# Substitutions in a minibinder against a core-binding domain protein

The target was a core-binding (CB) domain-containing protein from Eubacteriales, possibly a single domain of it: MRVETVTTPDGKTRYMLVGSDSEPVLPVMRFIKFKDNSGAARNSLRAYCQHLKLFFEFLEQEELDYRKINIDDMADFMRWLQNPTGI

The starting design was a 93-residue minibinder: DERRRFRDLFERLLDYVAEIAADRGDEEVARALRRVRRELSRLDVDRLSPDELDAFLAERERRFVRLVRRRGSRIYRRIIRAIFAMMAFQAIL

Predicted structure:
Amino acid sequence: MRVETVTTPDGKTRYMLVGSDSEPVLPVMRFIKFKDNSGAARNSLRAYCQHLKLFFEFLEQEELDYRKINIDDMADFMRWLQNPTGI
Amino acid sequence: DERRRFRDLFERLLDYVAEIAADRGDEEVARALRRVRRELSRLDVDRLSPDELDAFLAERERRFVRLVRRRGSRIYRRIIRAIFAMMAFQAIL
């Protein structure tokens, strides 16, 4: 996955999470839109996009559904964040 | 519906991260995480609008980011920010 920078027609910088299939990760984009509409700063939108990229990469690797995660999955996620095992 | 389930998950997660902070001797961060956990357990998540729940989480995240910056740990900052991003995402969707 990658975070892409986009420029809106009125010159604003915004961010999009794109999957390996080059399609937007729609649940994340709905959340980012919610945060944007709530007045979140640009740097906050970028940070959310970047950290949710990590979360969705973990979900994809472990074949997990974000709606069904449990505490053991979250412990694994935290360990994954610390562990550069992807060679 | 799913809000209560995710709140229970977030309480456990906050406890887990507080124990990590305490194990590293970072008692200020550990206490702050336990405070958020207590505030979350008292919150009636079914009565809040999505905007109100988001504001609750965003305020606590900002406070923690400032606190963790004083400690200088990049792993700590990454974990805290990822957890709050995930909690906000789950709470809204």

The site was largely helical. It ran from target Pro27, Val28, Phe31 and Phe34, across Tyr48, His51, Leu52, Phe55 and Phe56, to a loop spanning Tyr66 to Asn70 and a helix bearing Ile71, Met74, Phe77, Met78 and Leu81. The binder laid helix 4 across the middle of this mostly hydrophobic surface, with helix 1 along the target's Ile71 to Met78 stretch and helix 3 beside target Phe34 and Lys35.

All structures and binding effects described here were computed, and none was measured. Each variant was made from and compared with the best design up to that point, called the parent.

## The flanking helices and the end of helix 4

Glu61Lys left computed binding about where it was. Either side chain at this helix 3 position formed a hydrogen bond to target Tyr48. A tyrosine hydroxyl can both donate and accept hydrogen bonds, which may be why reversing the charge mattered so little. The starting design remained the parent.

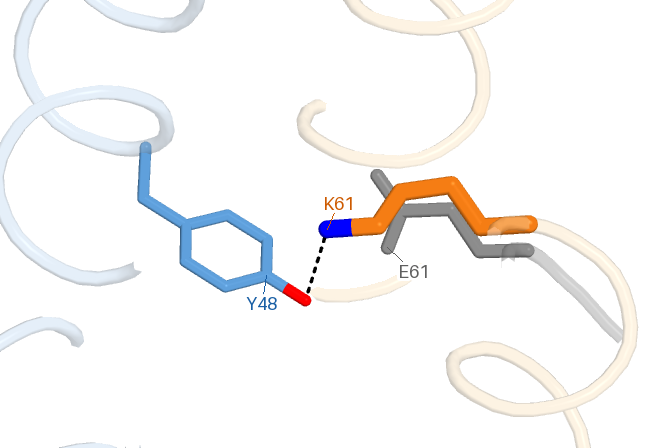
Glu61Lys beside target Tyr48, with the old side chain in gray, the new one in orange and the target in blue. Throughout, dashed lines are the polar contacts of just the one model drawn; only those that persist from model to model count as bonds in the text.

A variant combining Val17Ile, Phe89Val and Ile92Phe underperformed in silico. On helix 4, binder Phe89 had lain among target Pro27, Val28, Phe31, Leu52, Phe56 and Tyr66, and valine reached only Phe31 and Leu52 of that group. Binder Phe92 kept the contacts with target Phe31 and Phe34 and added Arg30, while Ile17 on helix 1 met target Met78 as valine had. A partly emptied pocket at position 89 was a plausible cause, though the three effects could not be separated.

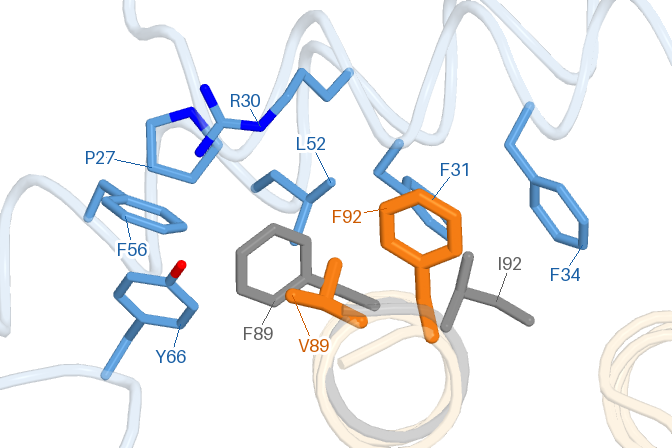
Phe89Val and Ile92Phe among target Pro27, Arg30, Phe31, Phe34, Leu52, Phe56 and Tyr66.

Phe6Thr was predicted to make little difference and was not kept. On helix 1, the phenylalanine had only grazed target Tyr66 and Arg67, and threonine made no consistent contact with the target. The large ring had apparently contributed little from this marginal position.

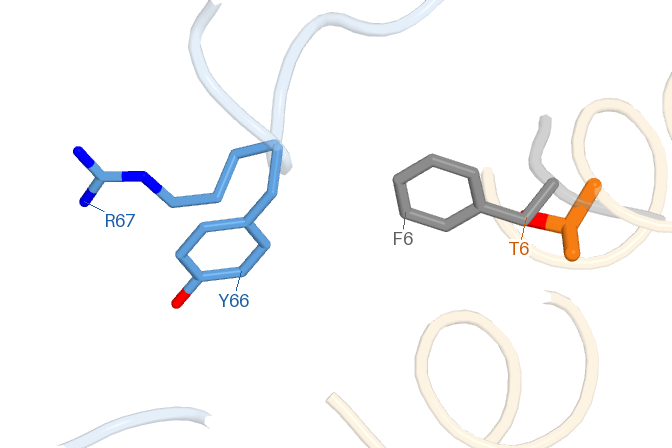
Phe6Thr near target Tyr66 and Arg67.

## The surface around target Met74

With Met86Val, computed binding went up sharply, and this variant became the parent. In the middle of helix 4, methionine had rested against target Phe55 and Met74. Valine kept both and added target Phe77. Elsewhere, binder Leu9 lost target Met74, and binder Arg78 lost its packing and backbone hydrogen bond with target Leu81. A compact, β-branched side chain may have fitted this hydrophobic patch better than a long one, and it has less flexibility to give up on burial.

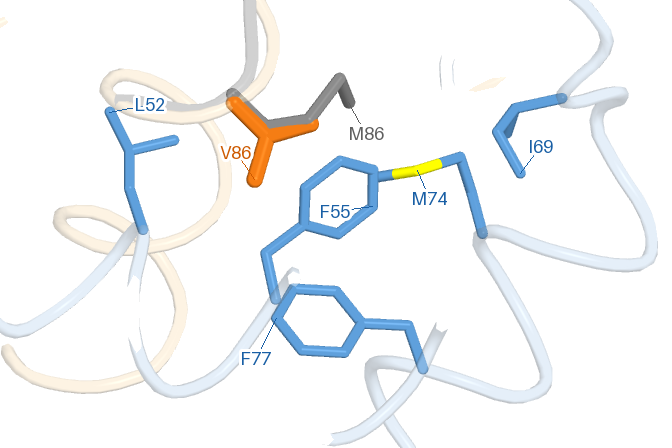
Met86Val with target Leu52, Phe55, Ile69, Met74 and Phe77.

Leu13Phe was predicted to diminish binding relative to the new parent. The ring on helix 1 touched target Ile71, Met74 and Met78, just as leucine had. Farther away, a few contacts appeared, while binder Glu61 lost its hydrogen bond to target Tyr48 and binder Arg81 left target His51. The extra bulk may have shifted how the binder sat, but the local contacts did not explain the decline.

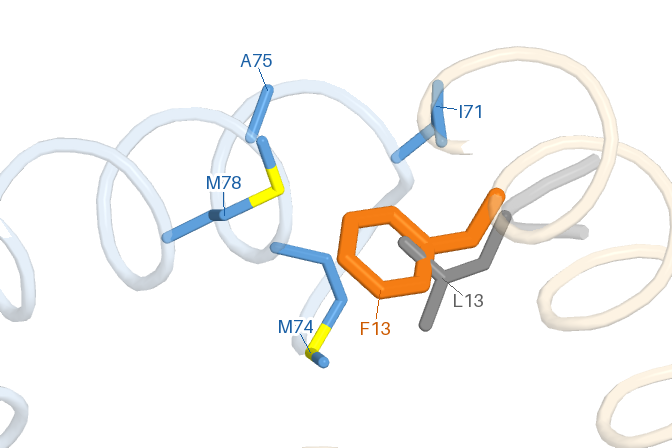
Leu13Phe against target Ile71, Met74, Ala75 and Met78.

## The rim at target Arg30 and Phe31

Computed binding went down with Leu93Phe. In the parent, the binder's C-terminal leucine leaned on target Phe31, and phenylalanine retained that contact while also reaching target Arg30. No lost interaction accounted for the result, which showed that touching more of the target did not ensure a better prediction.

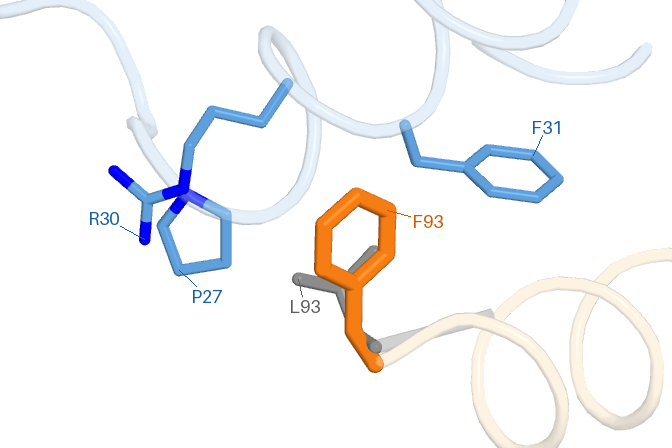
Leu93Phe beside target Pro27, Arg30 and Phe31.

Leu93Glu performed on a par with the parent in silico. Glutamate gave up target Phe31, lay against target Pro27 and Arg30, and formed a salt bridge with that arginine. Ion pairs at a rim compete with water, so this one may only have offset the lost hydrophobic contact. Leucine was retained.

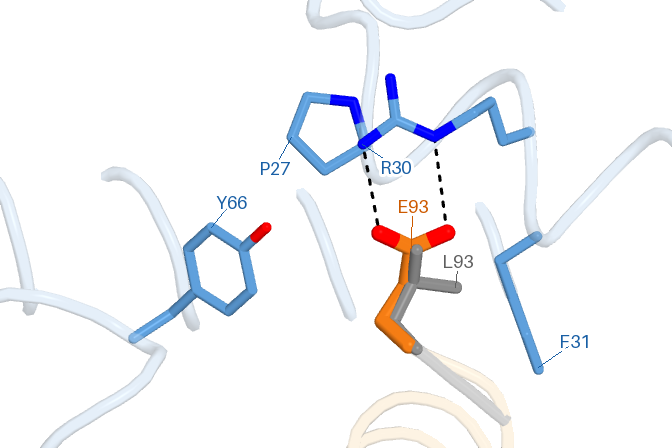
Leu93Glu with target Pro27, Arg30, Phe31 and Tyr66.

## Hydrophobic contacts of helices 1 and 4

The Leu13Met variant underperformed the parent in silico. Methionine still touched target Ile71 and Met74 but no longer met Met78, although binder Arg78 regained its hydrogen bond to the backbone of target Leu81. Taken with Leu13Phe, this suggested that hydrophobicity alone was insufficient here, and that leucine's branched shape suited the surface better than a ring or a flexible chain.

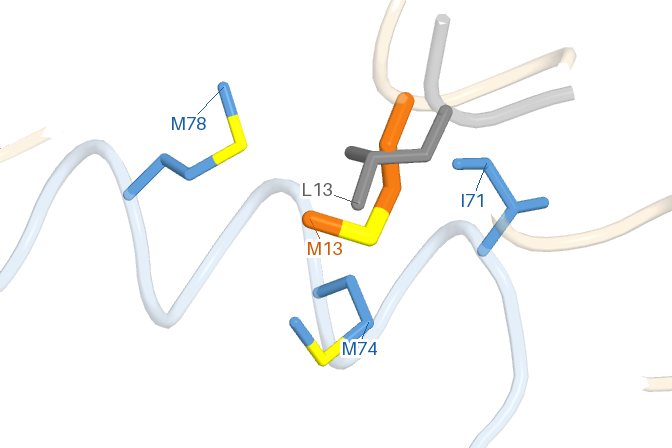
Leu13Met against target Ile71, Met74 and Met78.

Phe89Tyr was predicted to diminish binding. Tyrosine kept the ring's contacts with target Pro27, Val28, Phe31, Leu52, Phe56 and Tyr66, while binder Val86 lost target Phe77 and binder Glu61 gained packing against target Tyr48. The added hydroxyl was a likely burden, since a polar group is costly to strip of water and place among mostly nonpolar side chains.

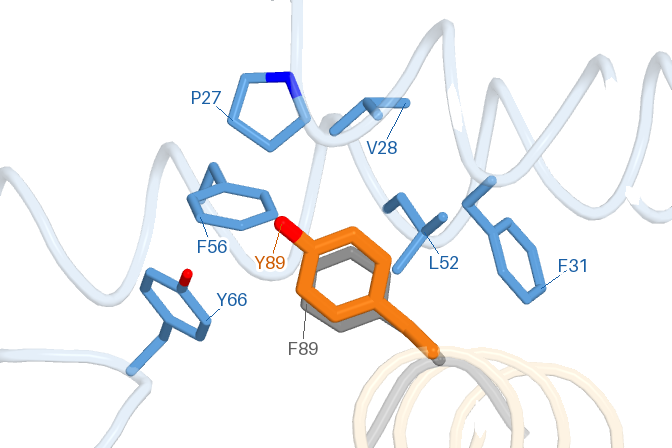
Phe89Tyr among target Pro27, Val28, Phe31, Leu52, Phe56 and Tyr66.

## The target loop and neighbouring Phe55

Computed binding held steady with Arg5Glu, which was not carried forward. In the parent, this helix 1 arginine donated hydrogen bonds to the backbone of target Arg67 and Ile69. Glutamate had no lasting contact there, and binder Val86 also lost target Phe77. The hydrogen bonds seemed dispensable, perhaps because water could replace them at the edge of the site.

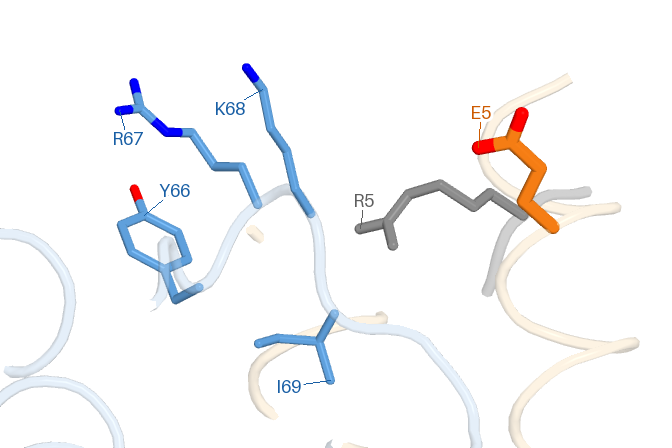
Arg5Glu near target Tyr66, Arg67, Lys68 and Ile69.

Val86Ile roughly matched the parent in silico, so valine stayed. Both side chains contacted target Phe55, Met74 and Phe77. The patch apparently had room for another carbon, and since isoleucine is close to methionine in size, the earlier gain probably owed more to β-branched shape than to smallness.

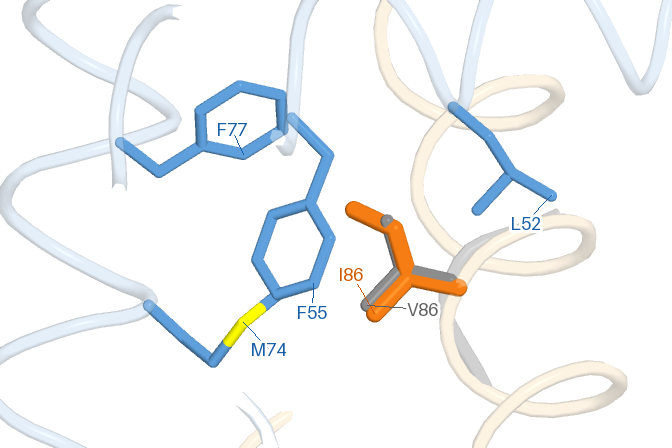
Val86Ile with target Leu52, Phe55, Met74 and Phe77.

Gln90Met had no clear effect on predicted binding and was set aside. On helix 4, glutamine's hydrogen bond to the backbone of target Tyr66 gave way to nonpolar contacts with target Phe55 and Ile69, while binder Val86 lost target Phe77. The position bordered both polar backbone and hydrophobic side chains, and the two ways of using it appeared to be of similar value.

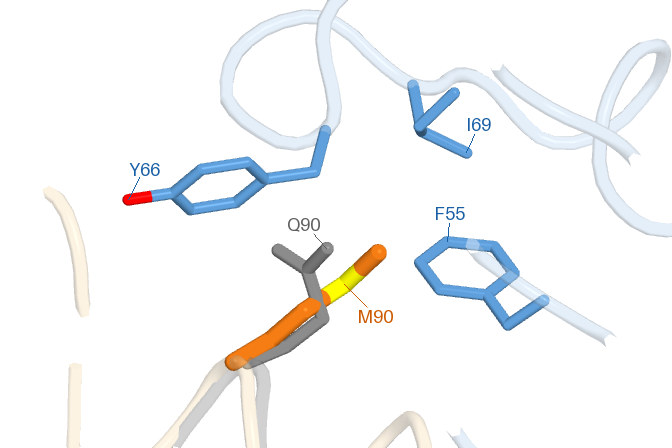
Gln90Met beside target Phe55, Tyr66 and Ile69.

## Helix 4 opposite target Tyr48 and His51

Arg78Asn, Ala85Gly and Phe89Leu together sent computed binding down. Binder Leu89 held on to target Phe31, Leu52, Phe56 and Tyr66 but fell short of Pro27 and Val28. Binder Ala85 had rested on target Tyr48, whereas glycine only brushed its surroundings, and position 78 was barely in contact before or after. Poorer pocket filling and glycine's tendency to destabilize helices were both reasonable explanations, though neither was isolated.

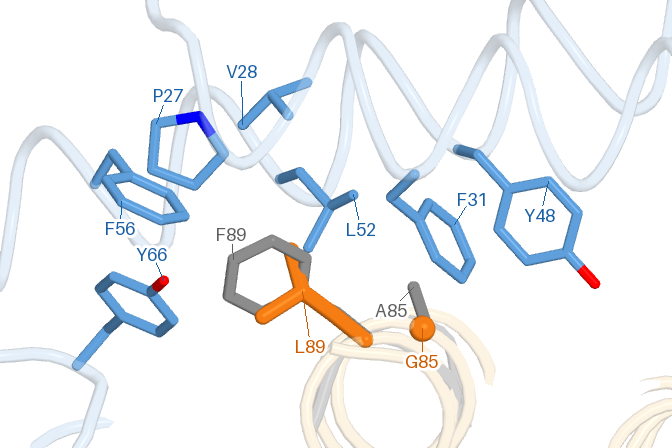
Phe89Leu and Ala85Gly with target Pro27, Val28, Phe31, Tyr48, Leu52, Phe56 and Tyr66.

Ala85Leu underperformed in silico by a wide margin. Where alanine had contacted target Tyr48, leucine also reached target Phe31, His51 and Leu52. However, binder Arg81 and Ala82 both lost target His51, and binder Glu61 lost its hydrogen bond to target Tyr48. The pattern suggested that leucine was too large for the gap and wedged its neighbours away from the target.

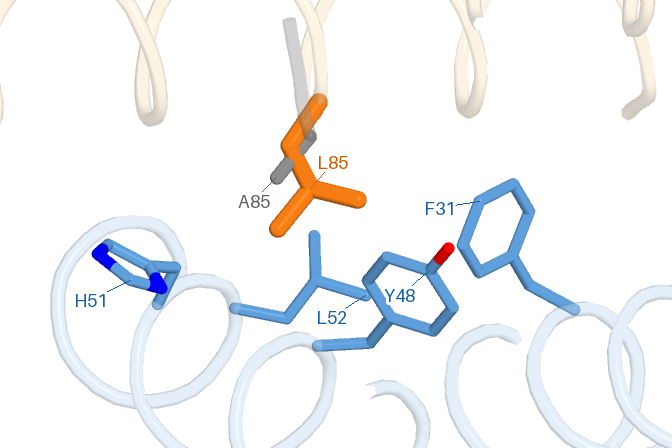
Ala85Leu among target Phe31, Tyr48, His51 and Leu52.

With Arg78Val, computed binding was essentially unchanged, and the parent stood. The arginine had only skimmed target His51, Leu54 and Leu81, and valine kept a faint contact with His51 alone. Binder Val86 again lost target Phe77, a contact that had now disappeared in several neutral variants and so seemed unlikely to explain the benefit of Met86Val by itself.

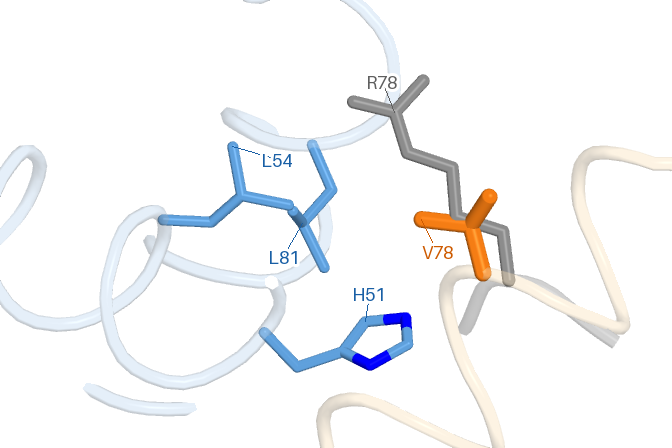
Arg78Val near target His51, Leu54 and Leu81.

## The flanks at target Ile71 and Lys35

The combination of Leu9Phe, Asp54Phe and Ala88Val was predicted to diminish binding greatly. On helix 1, Phe9 added target Met74 to the existing contacts with Asn70 and Ile71, while binder Arg5 lost its hydrogen bonds to the target loop. On helix 3, Phe54 touched target Phe34, Lys35 and Ser38 but could not keep aspartate's salt bridge to Lys35, and binder Pro50 lost target Phe34. Binder Val88 met target Phe31 as alanine had. The missing charge pair or the added bulk on any of the three helices could have been responsible.

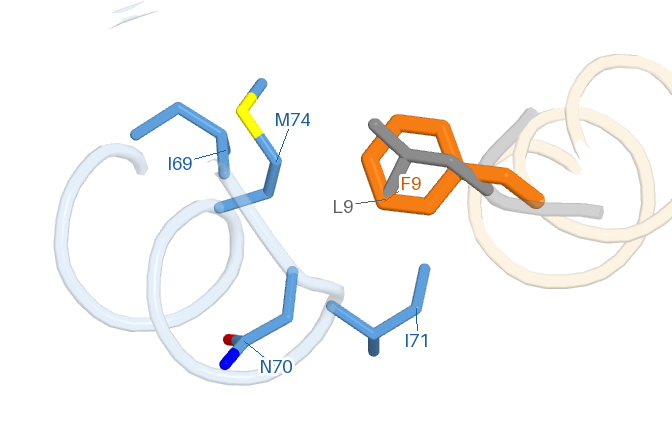
Leu9Phe with target Ile69, Asn70, Ile71 and Met74.

## The surface between target His51 and Leu81

Ala82Ile was predicted to boost binding and joined Met86Val in the parent. Isoleucine on helix 4 preserved alanine's contacts with target His51 and Phe77 and extended to Leu81. Binder Ile79 also gained target Leu81, and binder Ala85 gained target His51. On helix 3, Asp51 formed a hydrogen bond to target Ser38 as binder Glu61 lost its bond to target Tyr48. Unlike leucine at position 85, this larger side chain seemed to fill spare room while keeping its helix 4 neighbours engaged.

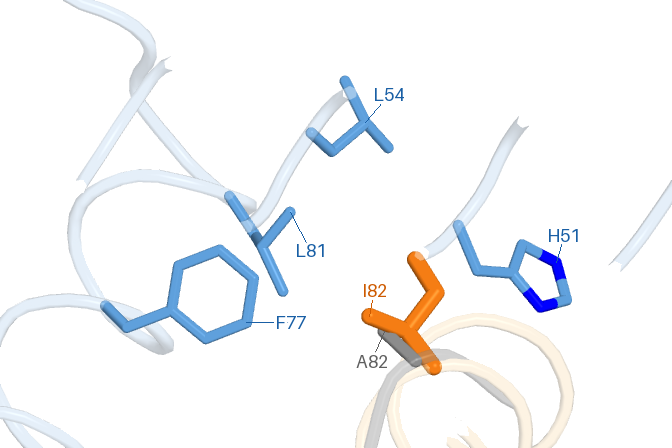
Ala82Ile with target His51, Leu54, Phe77 and Leu81.

A variant with Tyr76Phe, Ala85Thr and Leu93Gln outperformed that parent in silico, and all three substitutions were kept. Binder Thr85 stayed against target Tyr48 and His51, added Leu52 and formed a hydrogen bond to His51. Binder Phe76 lightly touched target Met78, where tyrosine had made no stable contact, and binder Ile79 also gained Met78. Binder residue 93 moved from target Arg30 and Phe31 to Tyr66. Threonine may have been small enough to fit where leucine was not, while offering the histidine a polar partner, but the gain could be assigned only to the three substitutions together.

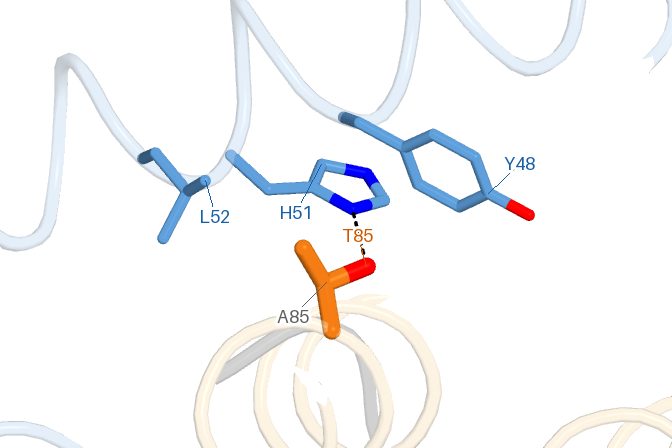
Ala85Thr beside target Tyr48, His51 and Leu52.

## The whole interface

The best design carried Tyr76Phe, Ala82Ile, Ala85Thr, Met86Val and Leu93Gln, and it far outperformed the starting design in silico, with a confidently predicted interface. Its sequence was: DERRRFRDLFERLLDYVAEIAADRGDEEVARALRRVRRELSRLDVDRLSPDELDAFLAERERRFVRLVRRRGSRIFRRIIRIIFTVMAFQAIQ

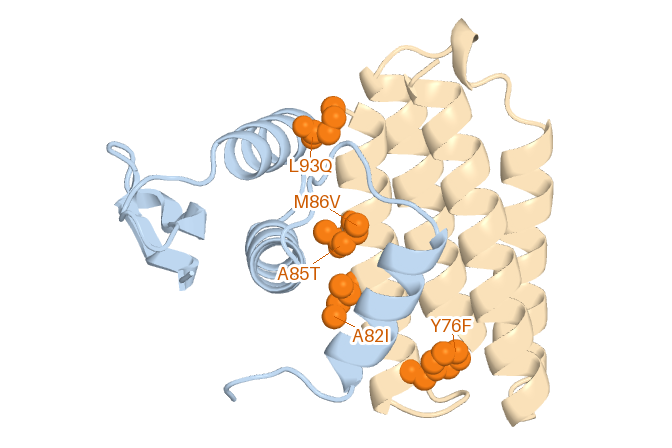
The final complex, with the target in pale blue, the binder in pale orange and the side chains that differ from the start as orange spheres.

The predictions favored a binder whose helix 4 closely matched the shape of the target's hydrophobic surface. That meant valine or isoleucine at position 86 against target Phe55 and Met74, isoleucine at 82 between target His51, Phe77 and Leu81, and phenylalanine at 89 in the pocket around target Phe31 and Leu52. Position 85 called for a small residue, alanine or threonine, with threonine supported only in combination. On helix 1, leucine was preferred at position 13. Binder positions 5, 6, 61, 78 and 90 tolerated the substitutions tried but gained nothing from them.

The predictions disfavored leucine at binder position 85, methionine at 86, tyrosine at 89, phenylalanine or methionine at 13, and phenylalanine at 93. Combined variants also argued, less directly, against shrinking binder Phe89 and against adding bulk on the flanks while removing the salt bridge from binder Asp54 to target Lys35. Larger side chains were favored only where the target appeared to leave room for them.